# Side-chain replacements in a minibinder against a *Deinococcus sonorensis* response regulator

The site considered here poses a problem of mixed chemistry. Aromatic and aliphatic side chains, which favor burial, lie among hydroxyls, charges and backbone groups, which need polar partners once water is displaced. The target is a response regulator from *Deinococcus sonorensis*, possibly one domain of it, and the binder is a helical protein of 70 residues. All structures and binding outcomes described are computed, not measured.

Target sequence: MLSAPDLLLVEDNNATGTLILSALSYVTPAPRCQIVPSGEAALSVLSAAEGPAQWPRLIVLDLILPGMSGFSLLRHLSDHPQLCRIPVVVLSVSHAEDDILASYKGYASSYLVKPHTFDDWVHMFQALLDFWLRTATLVPRRL

Starting binder: SLEEAVKFFFESNKELIKKDPDFFFEVLKHQVKYMTPEGKEISKKVIDYVKPYMKDKEKFEEYKKEILEQ

Structure prediction before any mutation:
Amino acid sequence: MLSAPDLLLVEDNNATGTLILSALSYVTPAPRCQIVPSGEAALSVLSAAEGPAQWPRLIVLDLILPGMSGFSLLRHLSDHPQLCRIPVVVLSVSHAEDDILASYKGYASSYLVKPHTFDDWVHMFQALLDFWLRTATLVPRRL
Amino acid sequence: SLEEAVKFFFESNKELIKKDPDFFFEVLKHQVKYMTPEGKEISKKVIDYVKPYMKDKEKFEEYKKEILEQ
Repeated sequence: MLSAPDLLLVEDNNATGTLILSALSYVTPAPRCQIVPSGEAALSVLSAAEGPAQWPRLIVLDLILPGMSGFSLLRHLSDHPQLCRIPVVVLSVSHAEDDILASYKGYASSYLVKPHTFDDWVHMFQALLDFWLRTATLVPRRL
Repeated sequence: SLEEAVKFFFESNKELIKKDPDFFFEVLKHQVKYMTPEGKEISKKVIDYVKPYMKDKEKFEEYKKEILEQ
């Protein structure tokens, strides 16, 4: 295992993953991002970490994934005695109130709708990462 | 800016604030406790941005008071 990423992105669509990595290259400071294509791959990466120092500081996940659904992944993370401390942001194409509320019932930290322009992707990630990485809300979750 | 980031965080949680403000404010109090001094100050400065998403404005003022005391 290499060094811990700042951001673990759970996204199966290669074009979307490439777009997000491109947008993240314009975020200051640029985060270390690891992409996994499924909930199972996400859990494998997280279970291989030897403790909180090796966890990502933020998980961003798509609700629509092959195999394990994003809702199911969210529930697995929230039910885990240690991994439940990592903030999880849902990033989805859905505007449906039911999807939004179900995500929060699964203890998502935020719900974001995928933007339509590259500039909006950059601005969204800049704001998201400024909040979660710069306000220092993450460090004490290792208690 | 960090002000824009904090406003963005509040807006991204608007459906939770509408449906379960007690839970949102428990999370926010926890987050504010561990923020940098600047993050705390900005959160207190823009806390009124949450108010339009709450049905019970009197309950909002109670929560706001708790946040300001952090």

Each step makes replacements in the reference, the best binder so far, and is judged against it. Only a variant that improves on the reference is carried forward.

## 1. Positions 9 and 36

Phenylalanine 9 to aspartate is paired with threonine 36 to tyrosine. Binder Phe9 rests on target Phe131 and Trp132, while Thr36 shares a backbone hydrogen bond with target Thr135. Following these replacements, the complex shows greatly impaired predicted binding. No reliable arrangement emerges. A carboxylate probably suits the aromatic patch poorly, although Tyr36 may also contribute.

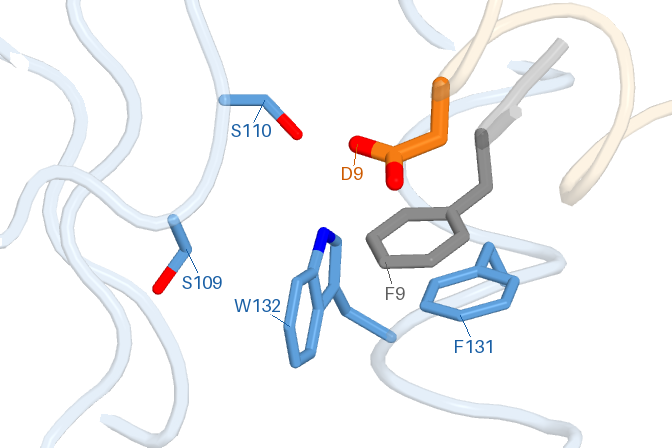
Phenylalanine 9 to aspartate, overlaid on the earlier complex near target Phe131 and Trp132, with the old side chain gray, the new one orange and target residues blue. Each close-up shows one of several predicted models, with close polar atoms joined by dashes; a bond that most other predictions lack is treated as absent in the text.

## 2. Positions 12 and 34

Serine 12 to phenylalanine accompanies tyrosine 34 to leucine. Binder Ser12 hydrogen-bonds to target Tyr104 and Ser110, and Tyr34 touches target Pro140. Introducing the pair lowers predicted affinity. The binder's placement becomes uncertain, perhaps because a bulky ring crowds a site that held a small hydroxyl, but neither change is isolated.

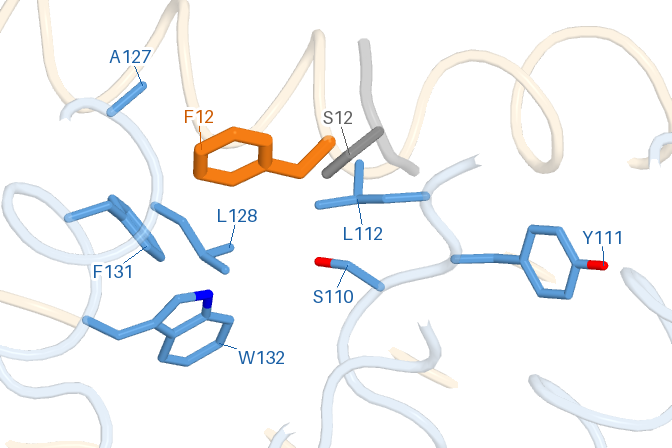
Serine 12 to phenylalanine, near target Ser110, Tyr111 and Leu112.

## 3. Positions 2 and 13

The replacements are leucine 2 to methionine and asparagine 13 to methionine. Binder Leu2 touches target Arg134, while Asn13 hydrogen-bonds to target Tyr104, Ser110 and the Ser109 backbone. The variant is predicted to be a much worse binder than the reference. Its interface cannot be modelled with confidence. Methionine cannot reproduce the amide's hydrogen bonds, which makes position 13 the likelier cause.

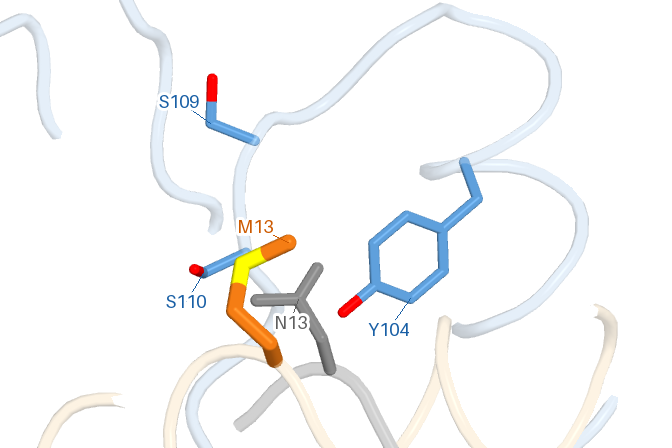
Asparagine 13 to methionine, overlaid on the earlier complex near target Tyr104, Ser109 and Ser110.

## 4. Position 9

Phenylalanine 9 to leucine changes only the helix 1 ring lying against target Phe131 and Trp132. Predicted binding goes down, and no dependable complex is obtained. Since leucine is also nonpolar, this patch appears to need the size or flat face of an aromatic ring.

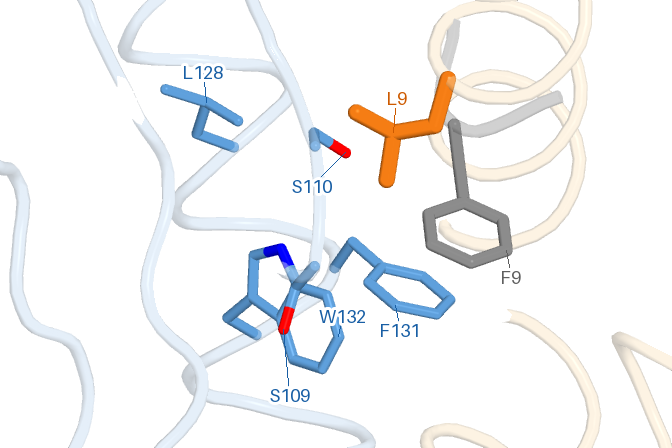
Phenylalanine 9 to leucine, near target Phe131 and Trp132.

## 5. Positions 23 and 30

Phenylalanine 23 to leucine and histidine 30 to arginine both fall in helix 2. Binder Phe23 contacts target Tyr107, whereas His30 has no persistent partner. Following these replacements, the complex shows improved predicted binding, and the variant becomes the reference.

The binder shifts, placing Leu23 against target Tyr104 and Lys105. Arg30 lies along target Ser78 and Tyr107 and hydrogen-bonds to the Ser78 backbone. Binder Val27 also reaches target Tyr107, and Gln31 bonds to target Ser109, while helix 1 loses some contacts near its start. Helix 2 seems better seated, though credit cannot be divided between the replacements.

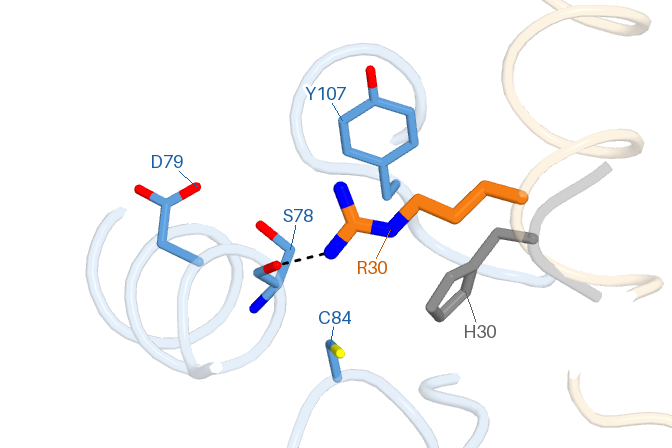
Histidine 30 to arginine, with the old binder overlaid on the new complex near target Ser78 and Tyr107.

## 6. Position 30

Arginine 30 to alanine shortens the side chain that reaches target Ser78 and Tyr107. Introducing it sharply lowers predicted affinity and leaves the binder without a well-defined position. A methyl group offers neither reach nor a hydrogen-bond donor, so the result suggests that arginine anchors this arrangement.

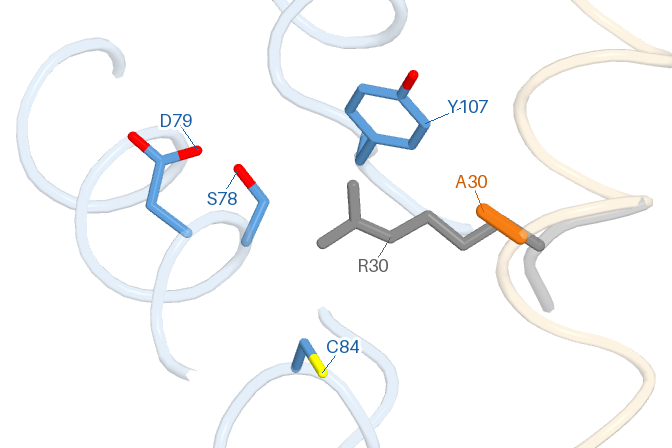
Arginine 30 to alanine, near target Ser78 and Tyr107.

## 7. Positions 23 and 38

Leucine 23 to threonine is combined with glutamate 38 to isoleucine. Binder Leu23 lies against target Tyr104 and Lys105, and Glu38, in helix 3, forms a salt bridge with target Arg134. The variant is expected to bind far less well than the reference. No convincing complex results, and either the reduced nonpolar surface at 23 or the missing charge at 38 could be responsible.

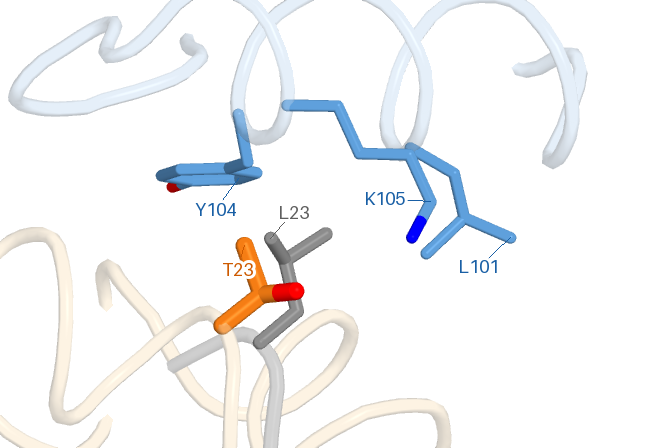
Leucine 23 to threonine, near target Tyr104 and Lys105.

## 8. Positions 9 and 30

Phenylalanine 9 to tyrosine alters the ring on target Phe131 and Trp132, and arginine 30 to lysine alters the partner of target Ser78 and Tyr107. Predicted binding falls.

Tyr9 keeps both aromatic neighbors. Lys30 keeps the backbone hydrogen bond and the Tyr107 contact but no longer lies against Ser78, and binder Gln31 leaves target Trp132. Lysine may cover the site less fully than arginine's flat guanidinium, or the added hydroxyl may be costly to bury.

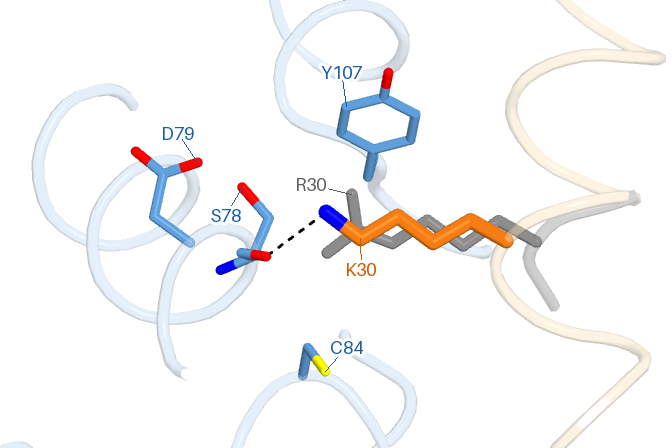
Arginine 30 to lysine, near target Ser78 and Tyr107.

## 9. Positions 12 and 30

Serine 12 to asparagine comes with arginine 30 to proline. Binder Ser12 hydrogen-bonds to target Tyr104 and Ser110, and Arg30 engages target Ser78 and Tyr107. Following these replacements, modelled binding is severely impaired, with no trustworthy interface. Proline removes the arginine contacts and probably distorts helix 2, obscuring any effect of Asn12.

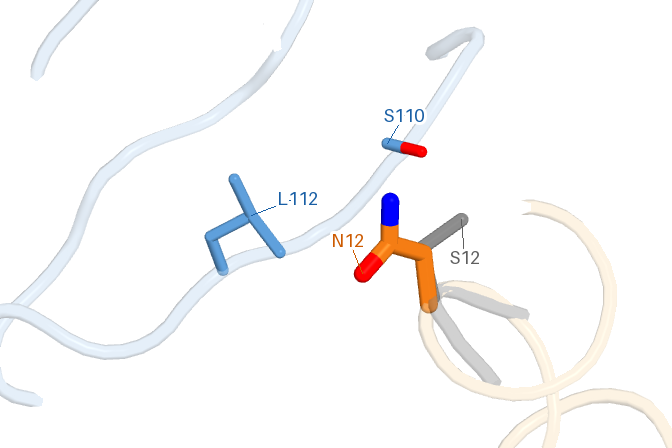
Serine 12 to asparagine, overlaid on the earlier complex near target Ser110 and Leu112.

## 10. Positions 16 and 35

Leucine 16 to lysine is joined by methionine 35 to leucine. Binder Leu16 touches target Tyr104, and Met35, in a loop, touches target Trp132 and Thr135. Introducing both greatly lowers predicted affinity. The complex is too uncertain to interpret, but a charge at a nonpolar contact and a branched chain replacing a flexible one are both plausible liabilities.

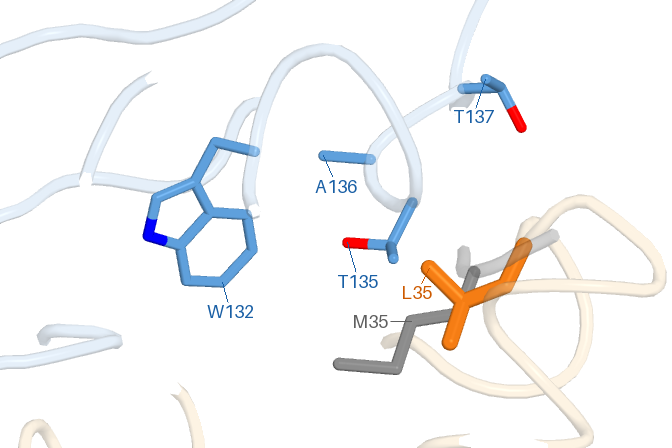
Methionine 35 to leucine, near target Trp132 and Thr135.

## 11. Position 16

Leucine 16 to isoleucine moves the branch point of the helix 1 side chain facing target Tyr104. The variant is predicted to be a better binder and becomes the reference.

Ile16 touches target Leu101 as well as Tyr104. Binder Met35 and Thr36 gain hydrogen bonds to target Thr137, and Asn13 settles against target Ser110, although Ser12 loses its bond to target Tyr104. Because the two side chains are isomers, the advantage probably lies in shape.

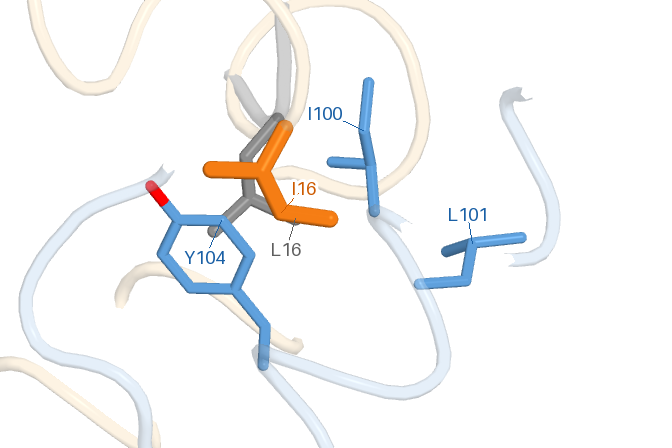
Leucine 16 to isoleucine, near target Ile100, Leu101 and Tyr104.

## 12. Positions 38 and 39

Glutamate 38 to lysine and glycine 39 to alanine are neighbors in helix 3. Binder Glu38 pairs with target Arg134, while Gly39 only grazes target Thr135. Predicted binding goes down.

Lys38 finds no lasting partner, and although Ala39 touches target Ala136, binder Tyr34 and Met35 lose hydrogen bonds to target Thr137. Charge reversal beside an arginine is a likely cause, but the new methyl could also displace the loop.

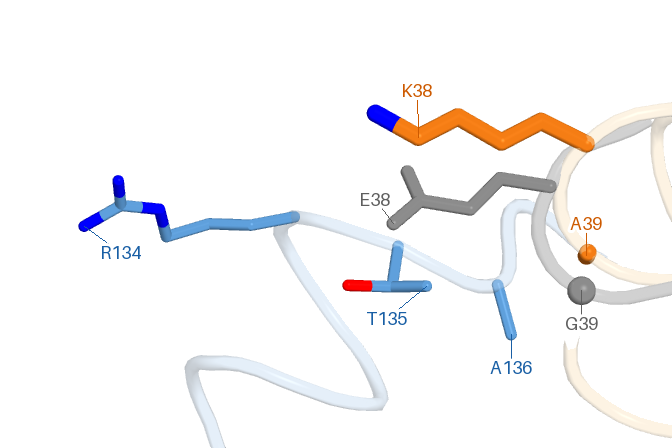
Glutamate 38 to lysine and glycine 39 to alanine, near target Arg134, Thr135 and Ala136.

## 13. Positions 15 and 31

Glutamate 15 to arginine is made alongside glutamine 31 to arginine. Binder Glu15 scarcely reaches target Ile100, while Gln31 hydrogen-bonds to target Ser109 and touches Trp132. Following these replacements, the complex shows improved predicted binding, and both enter the reference.

Arg15 now rests on Ile100. Arg31 retains Trp132 without the Ser109 bond, and binder Met35 and Thr36 lose their bonds to target Thr137. These contacts do not fully explain the gain. Favorable charge near target Glu97, or a cation against the tryptophan ring, may contribute.

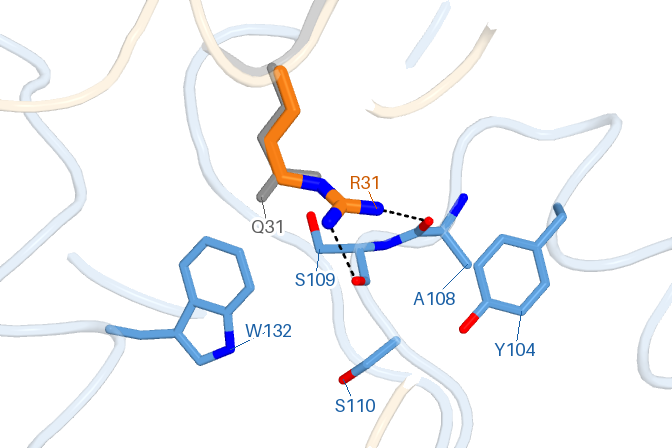
Glutamine 31 to arginine, near target Ser109 and Trp132.

## 14. Positions 23 and 30

Leucine 23 to tyrosine affects the contact with target Tyr104 and Lys105, and arginine 30 to tyrosine that with target Ser78 and Tyr107. Introducing the two rings lowers predicted affinity substantially. No consistent placement is found, possibly because rigid side chains prevent helix 2 from seating as before.

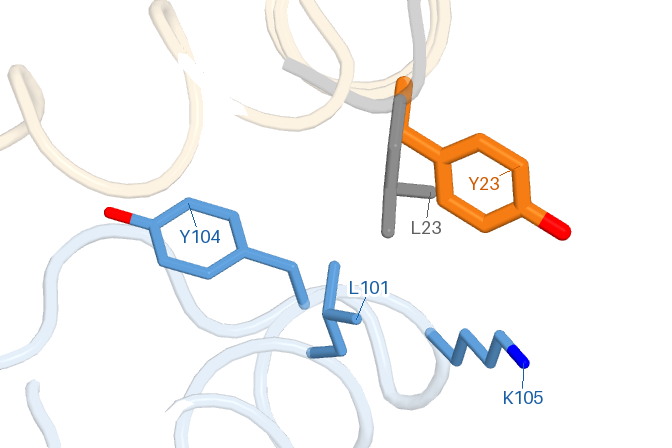
Leucine 23 to tyrosine, near target Tyr104 and Lys105.

## 15. Positions 16 and 31

The replacements are isoleucine 16 to methionine and arginine 31 to lysine. Binder Ile16 now contacts target Ile100, Leu101 and Tyr104, and Arg31 lies on target Trp132. The variant is computed to be a far worse binder than the reference.

Met16 keeps all three neighbors, but Lys31 leaves Trp132 to bond with the backbone of target Cys84. Binder Tyr34 and Thr36 lose hydrogen bonds to target Thr137 and Arg134, respectively. This pattern points toward position 31, without excluding a cost from methionine's flexibility.

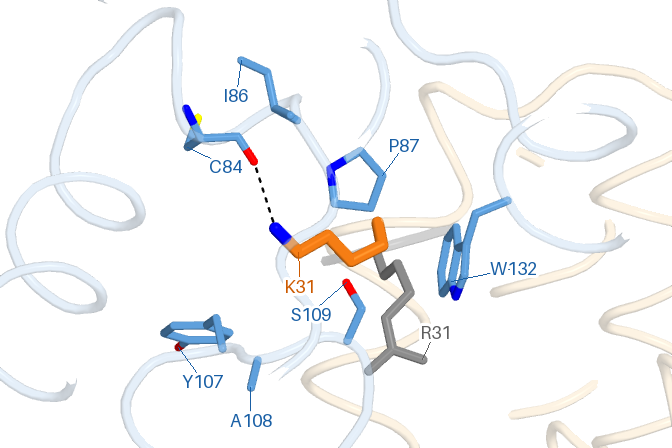
Arginine 31 to lysine, near target Cys84 and Trp132.

## 16. Positions 8 and 30

Phenylalanine 8 to lysine is paired with arginine 30 to phenylalanine. Binder Phe8 covers target Ala127, Leu128 and Phe131, while Arg30 engages target Ser78 and Tyr107. Predicted binding drops steeply.

Lys8 makes no stable contact, and Phe30 touches target Cys84 and Tyr107 but cannot donate the hydrogen bond to Ser78. Binder Phe9 and Asn13 also lose contacts. Each new side chain seems mismatched, one charged at a nonpolar patch and the other nonpolar at a backbone acceptor.

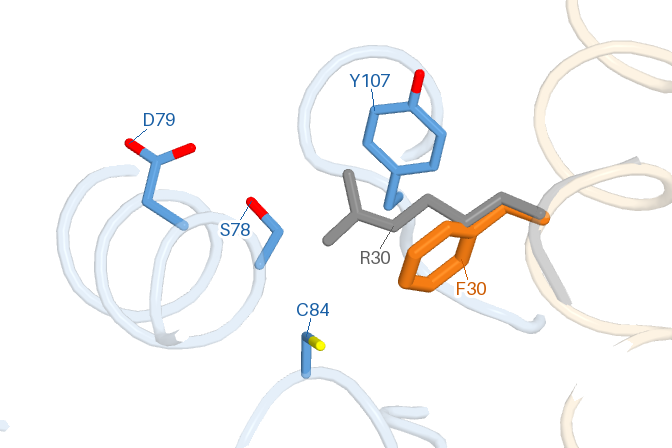
Arginine 30 to phenylalanine, near target Ser78, Cys84 and Tyr107.

## 17. Positions 16 and 30

Isoleucine 16 to tyrosine changes the contact with target Ile100, Leu101 and Tyr104, and arginine 30 to glutamine that with target Ser78 and Tyr107. Following these replacements, the complex shows greatly impaired predicted binding.

Tyr16 retains only Tyr104, and Gln30 only Tyr107. Binder Phe8 trades target Leu128 and Phe131 for Leu112 and Met124. The ring may push helix 1 aside, while glutamine is probably too short to reach Ser78.

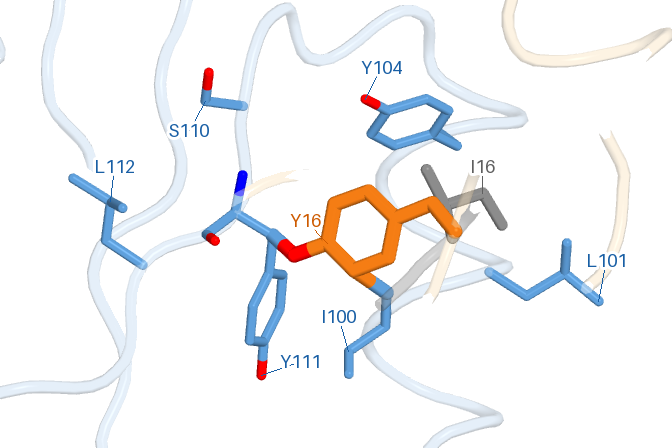
Isoleucine 16 to tyrosine, near target Ile100, Leu101 and Tyr104.

## 18. Positions 12 and 19

Serine 12 to lysine accompanies lysine 19 to tyrosine. Binder Ser12 by now only brushes target Tyr104 and Ser110 through Leu112, while Lys19 touches target Leu101 and forms a salt bridge with Glu97. Introducing the pair lowers predicted affinity.

Lys12 reaches Leu112, and Tyr19 touches target Glu97 and Ile100 without an ion pair. Binder Phe8 loses contact with target Leu128, and Asn13 with target Ser110. The missing salt bridge and crowding at position 12 are both possible causes.

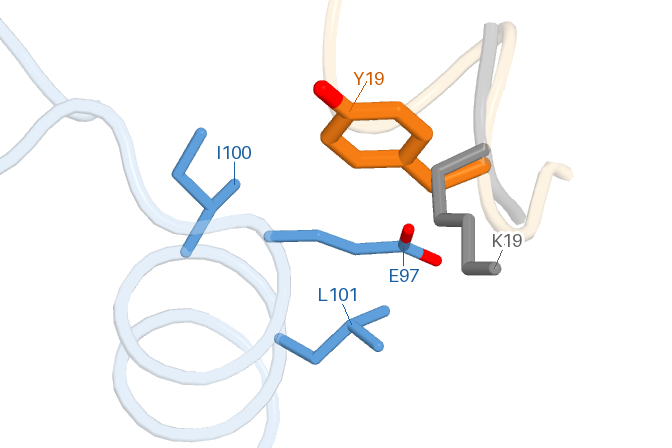
Lysine 19 to tyrosine, near target Glu97, Ile100 and Leu101.

## What the target asks of a binder

The best design is that of step 13, which is predicted to bind far better than the start through a confidently modelled interface. It carries Arg15, Ile16, Leu23, Arg30 and Arg31.

Final binder: SLEEAVKFFFESNKRIIKKDPDLFFEVLKRRVKYMTPEGKEISKKVIDYVKPYMKDKEKFEEYKKEILEQ

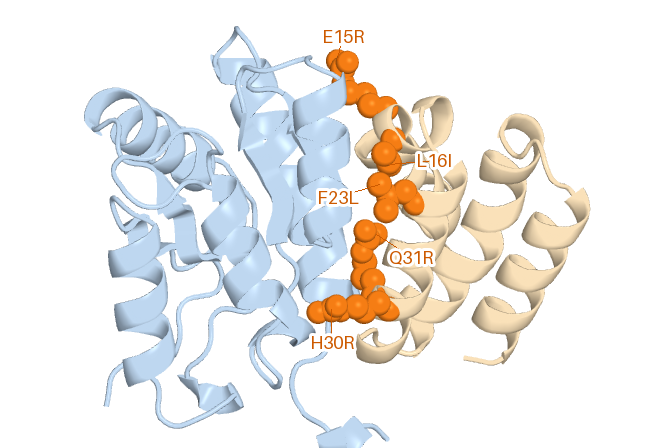
The final complex, with the target pale blue, the binder pale orange and side chains that differ from the start as orange spheres.

The predictions favor phenylalanines at binder positions 8 and 9 over the target patch around Phe131 and Trp132, and compact aliphatic residues, Ile16 and Leu23, around target Tyr104. Binder Asn13 supplies a hydrogen bond to that tyrosine. Position 30 favors arginine, long enough to lie along target Tyr107 and bond to the Ser78 backbone. Binder Arg31 and Met35 cover target Trp132, and Arg15 rests on target Ile100. At the margins, binder Lys19 and Glu38 complement target Glu97 and Arg134, while binder residues 34 to 36 pair with the target backbone around Thr135 and Thr137.

The clearest evidence, from single replacements, concerns positions 9, 16 and 30. More tentatively, the predictions favor avoiding charges at 8, 9 and 16, large rings at 16 and 23, enlargement of Ser12, and loss of either salt bridge.